# Mutational analysis of a minibinder against RuvA

The target is RuvA from Aquificales, a subunit of the complex that drives branch migration of Holliday junctions. The site is a largely helical surface on which hydrophobic side chains lie among charged ones. All structures and binding effects described here are computed, not measured.

Target sequence: MLEFIEGEVIESTESFAIIFSAGFGIKLYTPYKIHLGKSRIYTYLTFKDETFKLFGFRTSKERDLFIKLTNINGIGVKHAFSILANLSVDEIINSIENQDISLLTSVPGIGKKTAHRIVLELKGKIDFEDEHLIKDVLEALKELGFEKSKALPVVREVIKNTSDIQNIIKYSLQKLTEKS

Starting binder sequence (76 residues): HDDDDDADRDRDRDRRRRRRRRRILKIILEILKDEEIKQRVLAHMAKKGKGDPAKSLKQFVKYLKKVLEEEEEEDE

Co-folded model of the target and the binder:
């Protein structure tokens, strides 16, 4: 199973990249432009209609979300790429878990019917370890009177800089209660 | 032999979630011992307009202690 390719990105557009690795120029279908130069690109190889396609992503979470999205009946590569091009992983997860249809419909090519289907099929099925922690922290902060929608971006930012649960909660409370 | 694996995984997942929730609640109680943070939380609760902030926080702490006692009993 090809997990990633590490090499030098020598060409990139909004829809593909070419990475040079071990003497090979490898074309990857990507939802976005990738910065030229040394990179690790997380891959997903598909075989459909007698054609191989190799998809590439900046992170393994983006690749995993792509797979989950395209496994939904009626959701194709075009939909999944548009979502990944316009929303961060965090924004995608938040929209699904909080049933924020308007954020998903802000993505080009994603209508209300498609957005509802994504939420219906994926809510509660995105199993990243830090998402379980974030969910439980948000429930506790809600008991202190902090709205989850306002608290969530604060908690996510704190987690980027700290893995210690005590400091995650402490710094989140400090930020949420700053005089404004 | 394998028929009970899904039920066991569900029980383990629920048990792990309850332990994490308990840990988070204990951490919050410890953090609220810091008077500066406690006063910031009280000020936030006052802005929400839900009555006396000190009473609301006291009720919240009492609720957390009750939840923590119940979860200990489940683990035994």
């Amino acid at each position: 199973m090809l997990e990633f390719i590490e090499g030098e990105v020598i060409e990139s557009t909004e829809s593909f990249a070419i990475i040079f690795s071990a003497g090979f120029g490898i074309k990857l279908y990507t939802p976005y432009k990738i910065h030229l130069g040394k990179s690790r690109i997380y891959t997903y190889l598909t075989f459909k209609d007698e054609t191989f396609k190799l998809f590439g992503f900046r992170t393994s979470k983006e690749r995993d979300l792509f797979i989950k999205l395209t496994n939904i009946n009626g959701i194709g590569v075009k939909h999944a790429f548009s979502i990944l091009a316009n929303l961060s992983v965090d924004e995608i997860i938040n929209s699904i878990e909080n049933q924020d249809i308007s954020l998903l419909t802000s993505v080009p090519g994603i209508g209300k019917k498609t957005a509802h289907r994504i939420v219906l099929e994926l809510k509660g099925k995105i199993d990243f370890e830090d998402e379980h922690l974030i969910k439980d922290v948000l429930e506790a902060l809600k008991e202190l009177g902090f709205e989850k929608s306002k608290a969530l971006p604060v908690v996510r930012e704190v987690i980027k800089n700290t893995s210690d649960i005590q400091n995650i909660i402490k710094y989140s409370l400090q930020k949420l209660t700053e005089k404004s | 032999h394998d028929d009970d694996d899904d039920a066991d995984r569900d029980r383990d997942r629920d048990r792990r979630r309850r332990r994490r929730r308990r840990r988070i609640l204990k951490i919050i109680l410890e953090i609220l011992k810091d008077e500066e943070i406690k006063q910031r939380v009280l000020a936030h609760m006052a802005k929400k307009g839900k009555g006396d902030p000190a009473k609301s926080l006291k009720q919240f702490v009492k609720y957390l202690k009750k939840v923590l006692e119940e979860e200990e009993e489940e683990d035994e």

In the starting design, Ile24, Ile27, Ile28 and Ile31 of binder helix 1 cover a patch that includes target Val137, Ala140, Ile165 and Ile169, while binder Arg17 and Arg20 pair with target Asp136. Helix 2 reaches target Gly145, Phe146 and Thr177, and helix 3 meets target Glu143 and Leu144. Each variant is built on, and compared with, the best design so far, termed the reference.

## 1. R20K

Given R20K, the variant is expected to fall short of the reference in binding RuvA. In helix 1, Arg20 lies against target His132 and Leu133 and forms a salt bridge with Asp136. Lysine exchanges these contacts for a salt bridge with target Glu129, and binder Ile24 loses target Ile169. Retaining the positive charge thus appears insufficient to reproduce the arginine's interactions, and the starting design remains the reference.

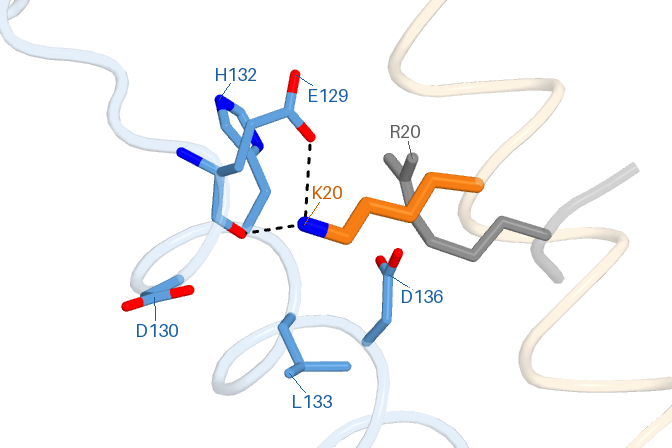
R20K near target Glu129, His132, Leu133 and Asp136, with the old side chain in gray, the new one in orange and target residues in blue. These views use one predicted model apiece and draw its polar contacts as dashes; the discussion ignores those that don't recur across predictions.

## 2. I28Y

I28Y is predicted to weaken binding. Ile28, in helix 1, rests on target Ala140. Tyrosine additionally reaches target Leu141, Leu144, Ile169 and Leu173 and hydrogen-bonds to the Val137 backbone. Elsewhere, binder Arg16 pairs with target Asp127, while binder Ile24 loses Val137. The cost of fitting a large ring and its polar hydroxyl into this hydrophobic patch may outweigh the added contacts. Ile28 is retained.

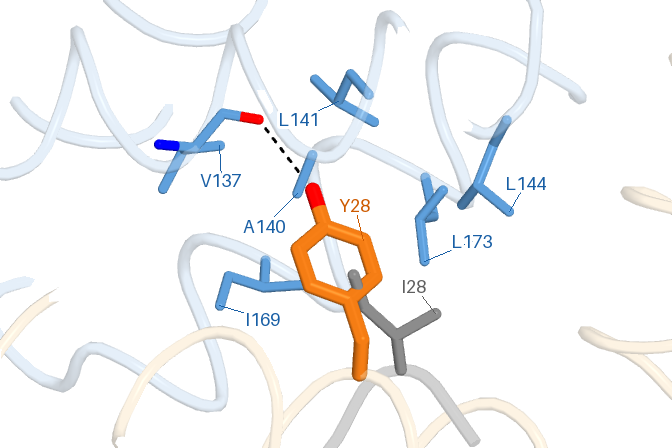
I28Y among target Val137, Ala140, Leu141, Leu144, Ile169 and Leu173.

## 3. F60A

F60A, when placed in the reference, favorably shifts predicted binding. Phe60 of helix 3 sits against target Glu143 and Leu144, which alanine only grazes. Binder Leu32 now reaches Leu144, and binder Arg13 gains packing and a salt bridge with target Asp127. Removing the ring may let helix 1 settle more closely against the target. F60A is carried forward.

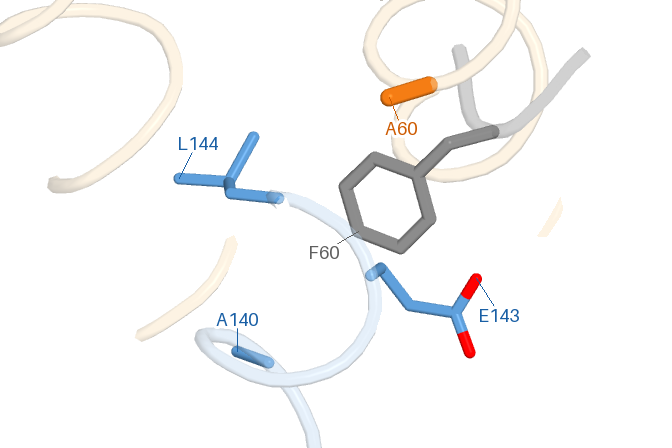
F60A beside target Ala140, Glu143 and Leu144.

## 4. R21L

With R21L, the variant is expected to bind less well than the reference. Arg21 of helix 1 lies along target Asp136, whereas leucine makes little contact. Binder Arg17 gains a salt bridge with Asp136, but binder Leu32 and Met45 lose target Leu144, and binder Arg13 no longer packs against target Asp127. A nonpolar side chain is probably a poorer neighbor for this acidic part of the site, and Arg21 stays.

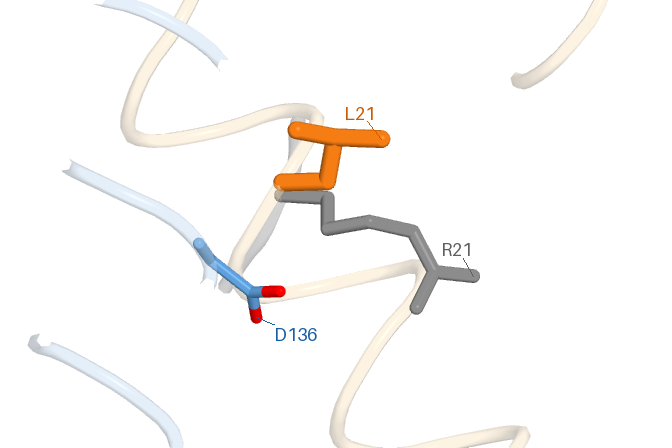
R21L next to target Asp136.

## 5. R13P and R20Q

Together, R13P and R20Q have essentially no effect on predicted binding. Both lie in helix 1. Proline gives up the packing and salt bridge with target Asp127. Glutamine only brushes target Glu129 and Asp136, both salt-bridged to Arg20 in this reference, and largely withdraws from His132 and Leu133. Binder Arg17 picks up His132, while binder Ile24 loses target Ile165.

The contacts do not explain why so many losses are tolerated, but the result suggests that these salt bridges are not essential. Neither mutation is kept.

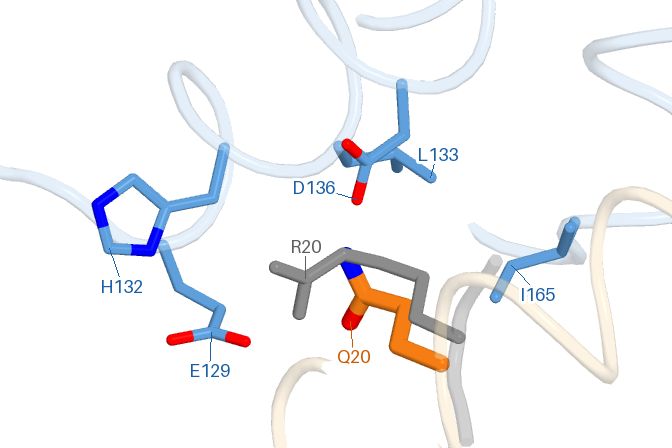
R20Q with target Glu129, His132, Leu133 and Asp136.

## 6. L32F

Placing L32F in the reference causes a large unfavorable shift in computed binding. Both side chains contact target Leu144 from helix 1. However, binder Ile28 loses target Ala140, binder Arg13 loses target Asp127, and binder Lys48 approaches the like-charged target Lys150, although binder Ile37 gains target Leu173. The ring may disturb the seating of helix 1. Leu32 is retained.

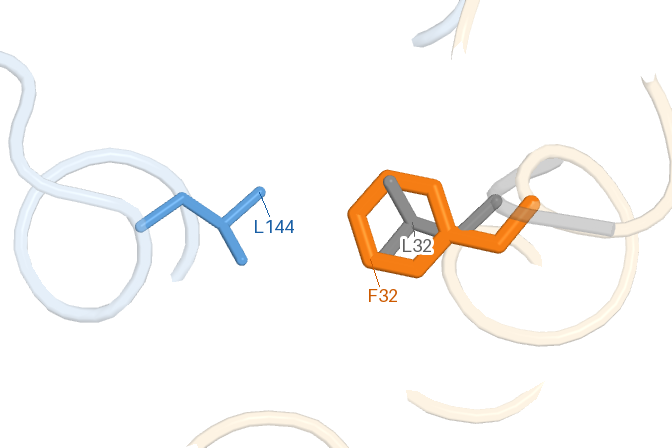
L32F against target Leu144.

## 7. R20K and K48R

Given R20K and K48R, the variant is expected to bind more weakly than the reference. Lys20 keeps the salt bridge with target Glu129 but loses His132, Leu133 and Asp136. In helix 2, Arg48 touches target Gly145 without the backbone hydrogen bond made by Lys48. Binder Arg13 also loses target Asp127. The decline agrees with that of R20K alone, although the contribution of K48R cannot be separated. The reference is unchanged.

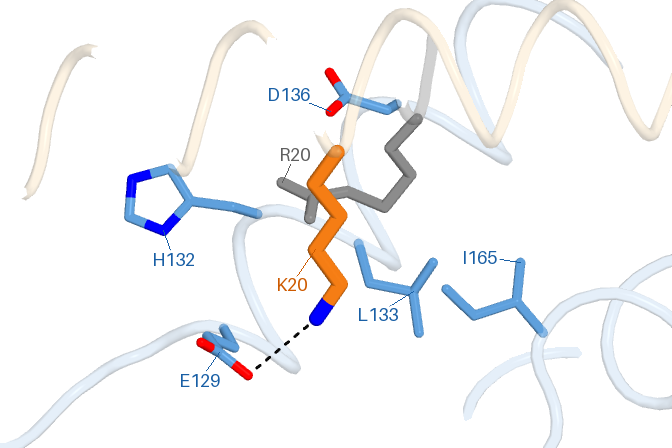
R20K alongside target Glu129, His132, Leu133, Asp136 and Ile165.

## 8. I31L

I31L improves modelled binding. Isoleucine and leucine both contact target Ile169 and Lys170 from helix 1. Binder Arg40 gains a hydrogen bond to target Thr177, whereas binder Leu32 loses target Leu144 and binder Lys48 nears target Lys150. These mixed changes offer no clear explanation. Leucine branches farther from the backbone and generally favors helices more than isoleucine does, either of which could help. I31L joins F60A in the reference.

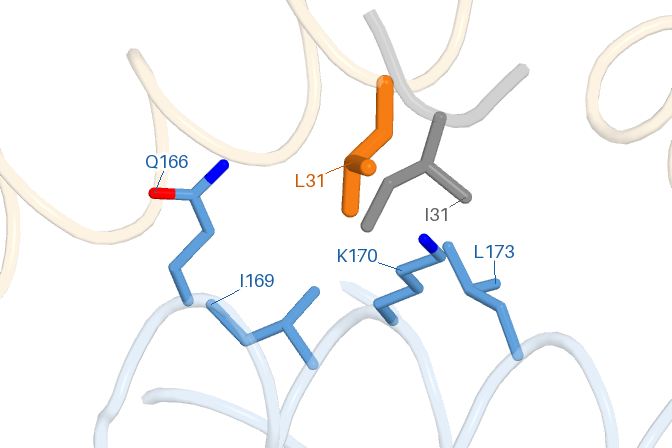
I31L with target Gln166, Ile169, Lys170 and Leu173.

## 9. L31F

L31F, introduced into the new reference, shifts predicted binding unfavorably. Phenylalanine keeps the contacts with target Ile169 and Lys170 and extends to Gln166 and Leu173. Since leucine outperforms both its isomer and this larger ring, shape seems to matter more here than the extent of contact. Leu31 stays.

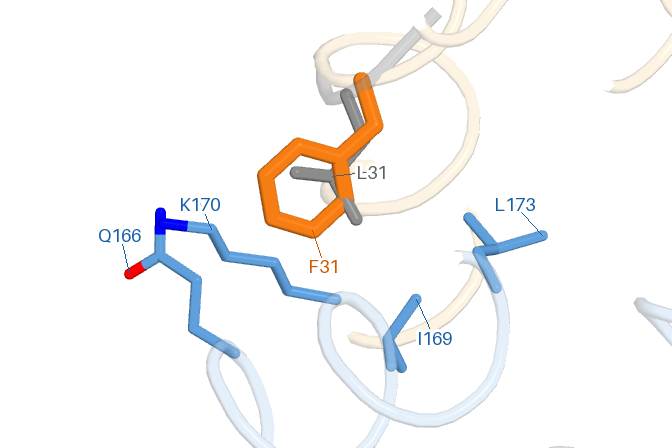
L31F facing target Gln166, Ile169, Lys170 and Leu173.

## 10. Y63R

Given Y63R, the variant is expected to roughly equal the reference in binding RuvA. Tyr63 of helix 3 leans on target Glu143, while arginine forms a salt bridge with that residue and a hydrogen bond to its backbone. The new polar interactions may only repay the lost packing and the cost of shedding water. The mutation is not adopted.

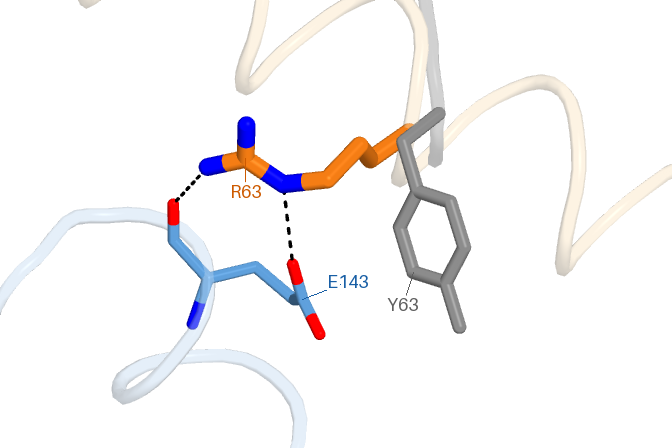
Y63R beside target Glu143.

## 11. I24Y

I24Y is predicted to weaken binding greatly. From helix 1, either side chain contacts target Leu133, Asp136, Val137, Ile165 and Ile169. With tyrosine, however, binder Arg20 loses Leu133 and binder Ile28 loses target Ala140. The ring is probably too bulky for this enclosed position and props neighboring residues away from the target. Ile24 is retained.

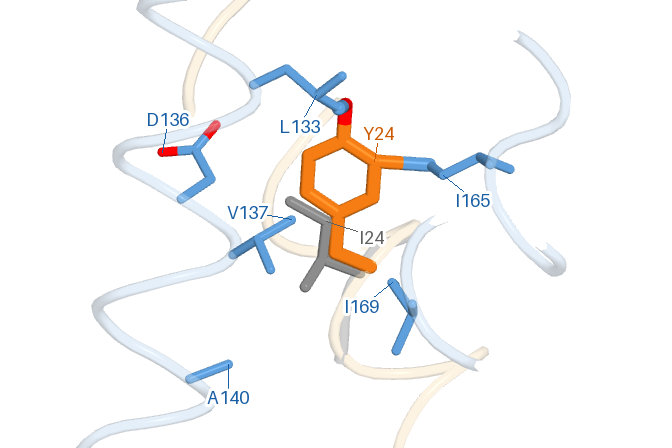
I24Y among target Leu133, Asp136, Val137, Ala140, Ile165 and Ile169.

## 12. V41M

V41M, when placed in the reference, leaves computed binding about where it was. Val41 of helix 2 skims target Leu173 and Thr177, whereas methionine engages Leu144 and Phe146. Binder His44 gains packing with Thr177, and binder Leu64 with Leu144. In exchange, binder Ile28 loses target Ile169, and the hydrogen bonds from binder Arg40 and His44 to target Thr177 and Gly145, respectively, disappear. Gains and losses plausibly cancel, and Val41 stays.

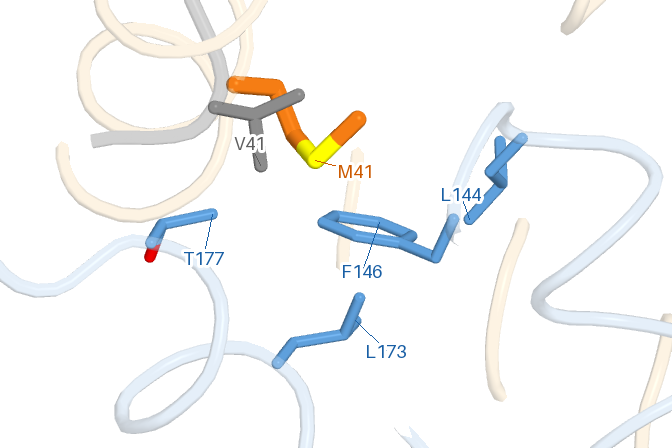
V41M with target Leu144, Phe146, Leu173 and Thr177.

## 13. H44F and V67L

Given H44F and V67L, the variant is expected to surpass the reference in binding RuvA. His44 of helix 2 hydrogen-bonds to the backbone of target Gly145 and contacts Phe146. Phenylalanine lacks that bond but lies against both loop residues. In helix 3, Val67 has no persistent target contact, and leucine just reaches target Glu143. Nonpolar packing against the loop is a plausible source of the gain, as is a more stable helix 3, but neither mutation is tested alone. Both are carried forward.

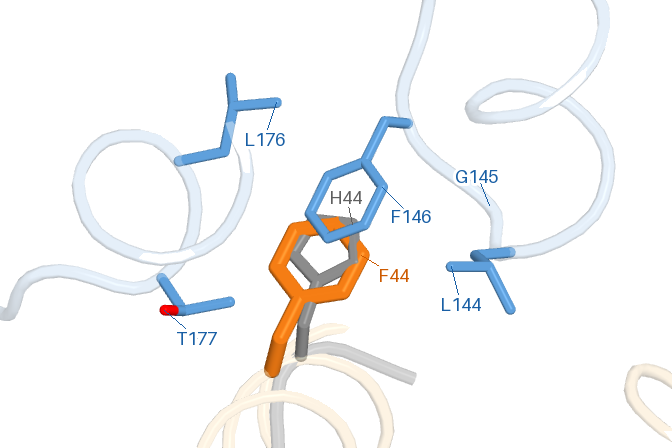
H44F near target Leu144, Gly145, Phe146, Leu176 and Thr177.

## 14. Y63M

Y63M has no appreciable effect on modelled binding. Methionine, like tyrosine, rests on target Glu143, and binder Leu67 now packs there too. Together with Y63R, this suggests that position 63 accepts large side chains of quite different chemistry. Tyr63 is kept.

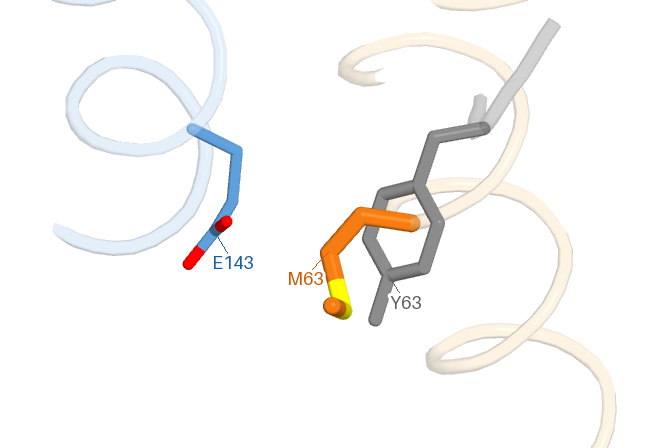
Y63M next to target Glu143.

## 15. M45Y

Introducing M45Y into the reference leaves predicted binding essentially unchanged. Met45 of helix 2 contacts target Leu144, and tyrosine preserves this contact while adding a hydrogen bond to the Leu144 backbone. That bond may bring little because it replaces similar bonds to water. Met45 is retained.

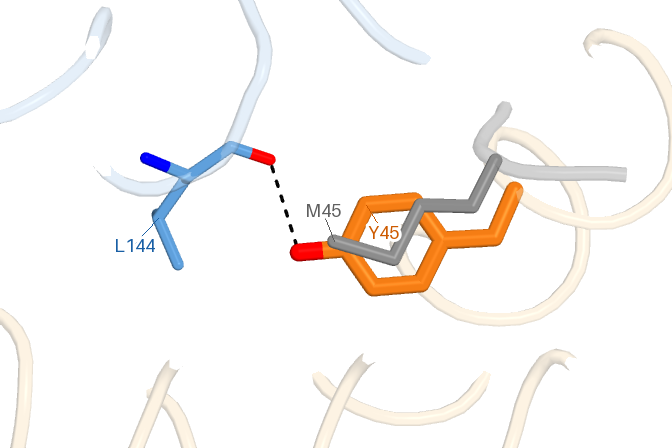
M45Y against target Leu144.

## Final design and preferences of the site

The best design is variant 13, which carries I31L, H44F, F60A and V67L. It is predicted to bind far better than the starting design, and its interface is modelled with confidence.

Final binder sequence: HDDDDDADRDRDRDRRRRRRRRRILKIILELLKDEEIKQRVLAFMAKKGKGDPAKSLKQAVKYLKKLLEEEEEEDE

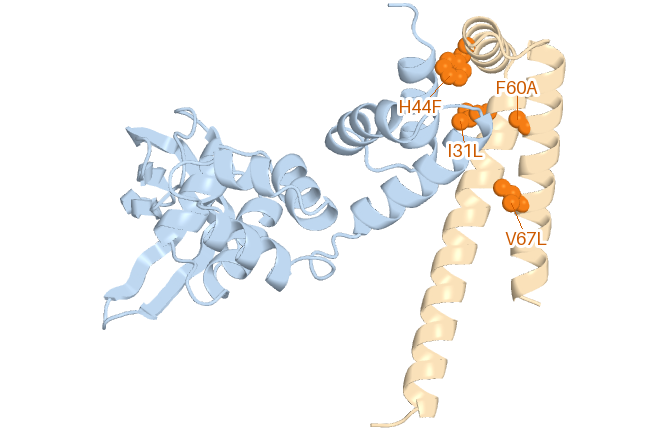
The final complex, with RuvA in pale blue, the binder in pale orange and the side chains changed by I31L, H44F, F60A and V67L as orange spheres.

The predictions favor a row of medium-sized aliphatic side chains on binder helix 1, with Ile24, Ile27, Ile28 and Leu31 covering target Val137, Ala140, Ile165 and Ile169. Beside target Asp136, arginine is preferred to lysine at binder position 20 and to leucine at 21, although Gln20 is tolerated together with Pro13.

Around the target's Gly145–Phe146 loop and the adjacent Glu143 and Leu144, the predictions favor a small residue at binder position 60 and the combination of Phe44 with Leu67. Binder positions 41, 45 and 63 accept the replacements tried without benefiting from them.

The main changes to avoid are aromatic replacements along helix 1. They lower predicted binding at positions 28 and 31, despite touching more of the target, and lower it sharply at 24 and 32, where both also separate binder Ile28 from target Ala140.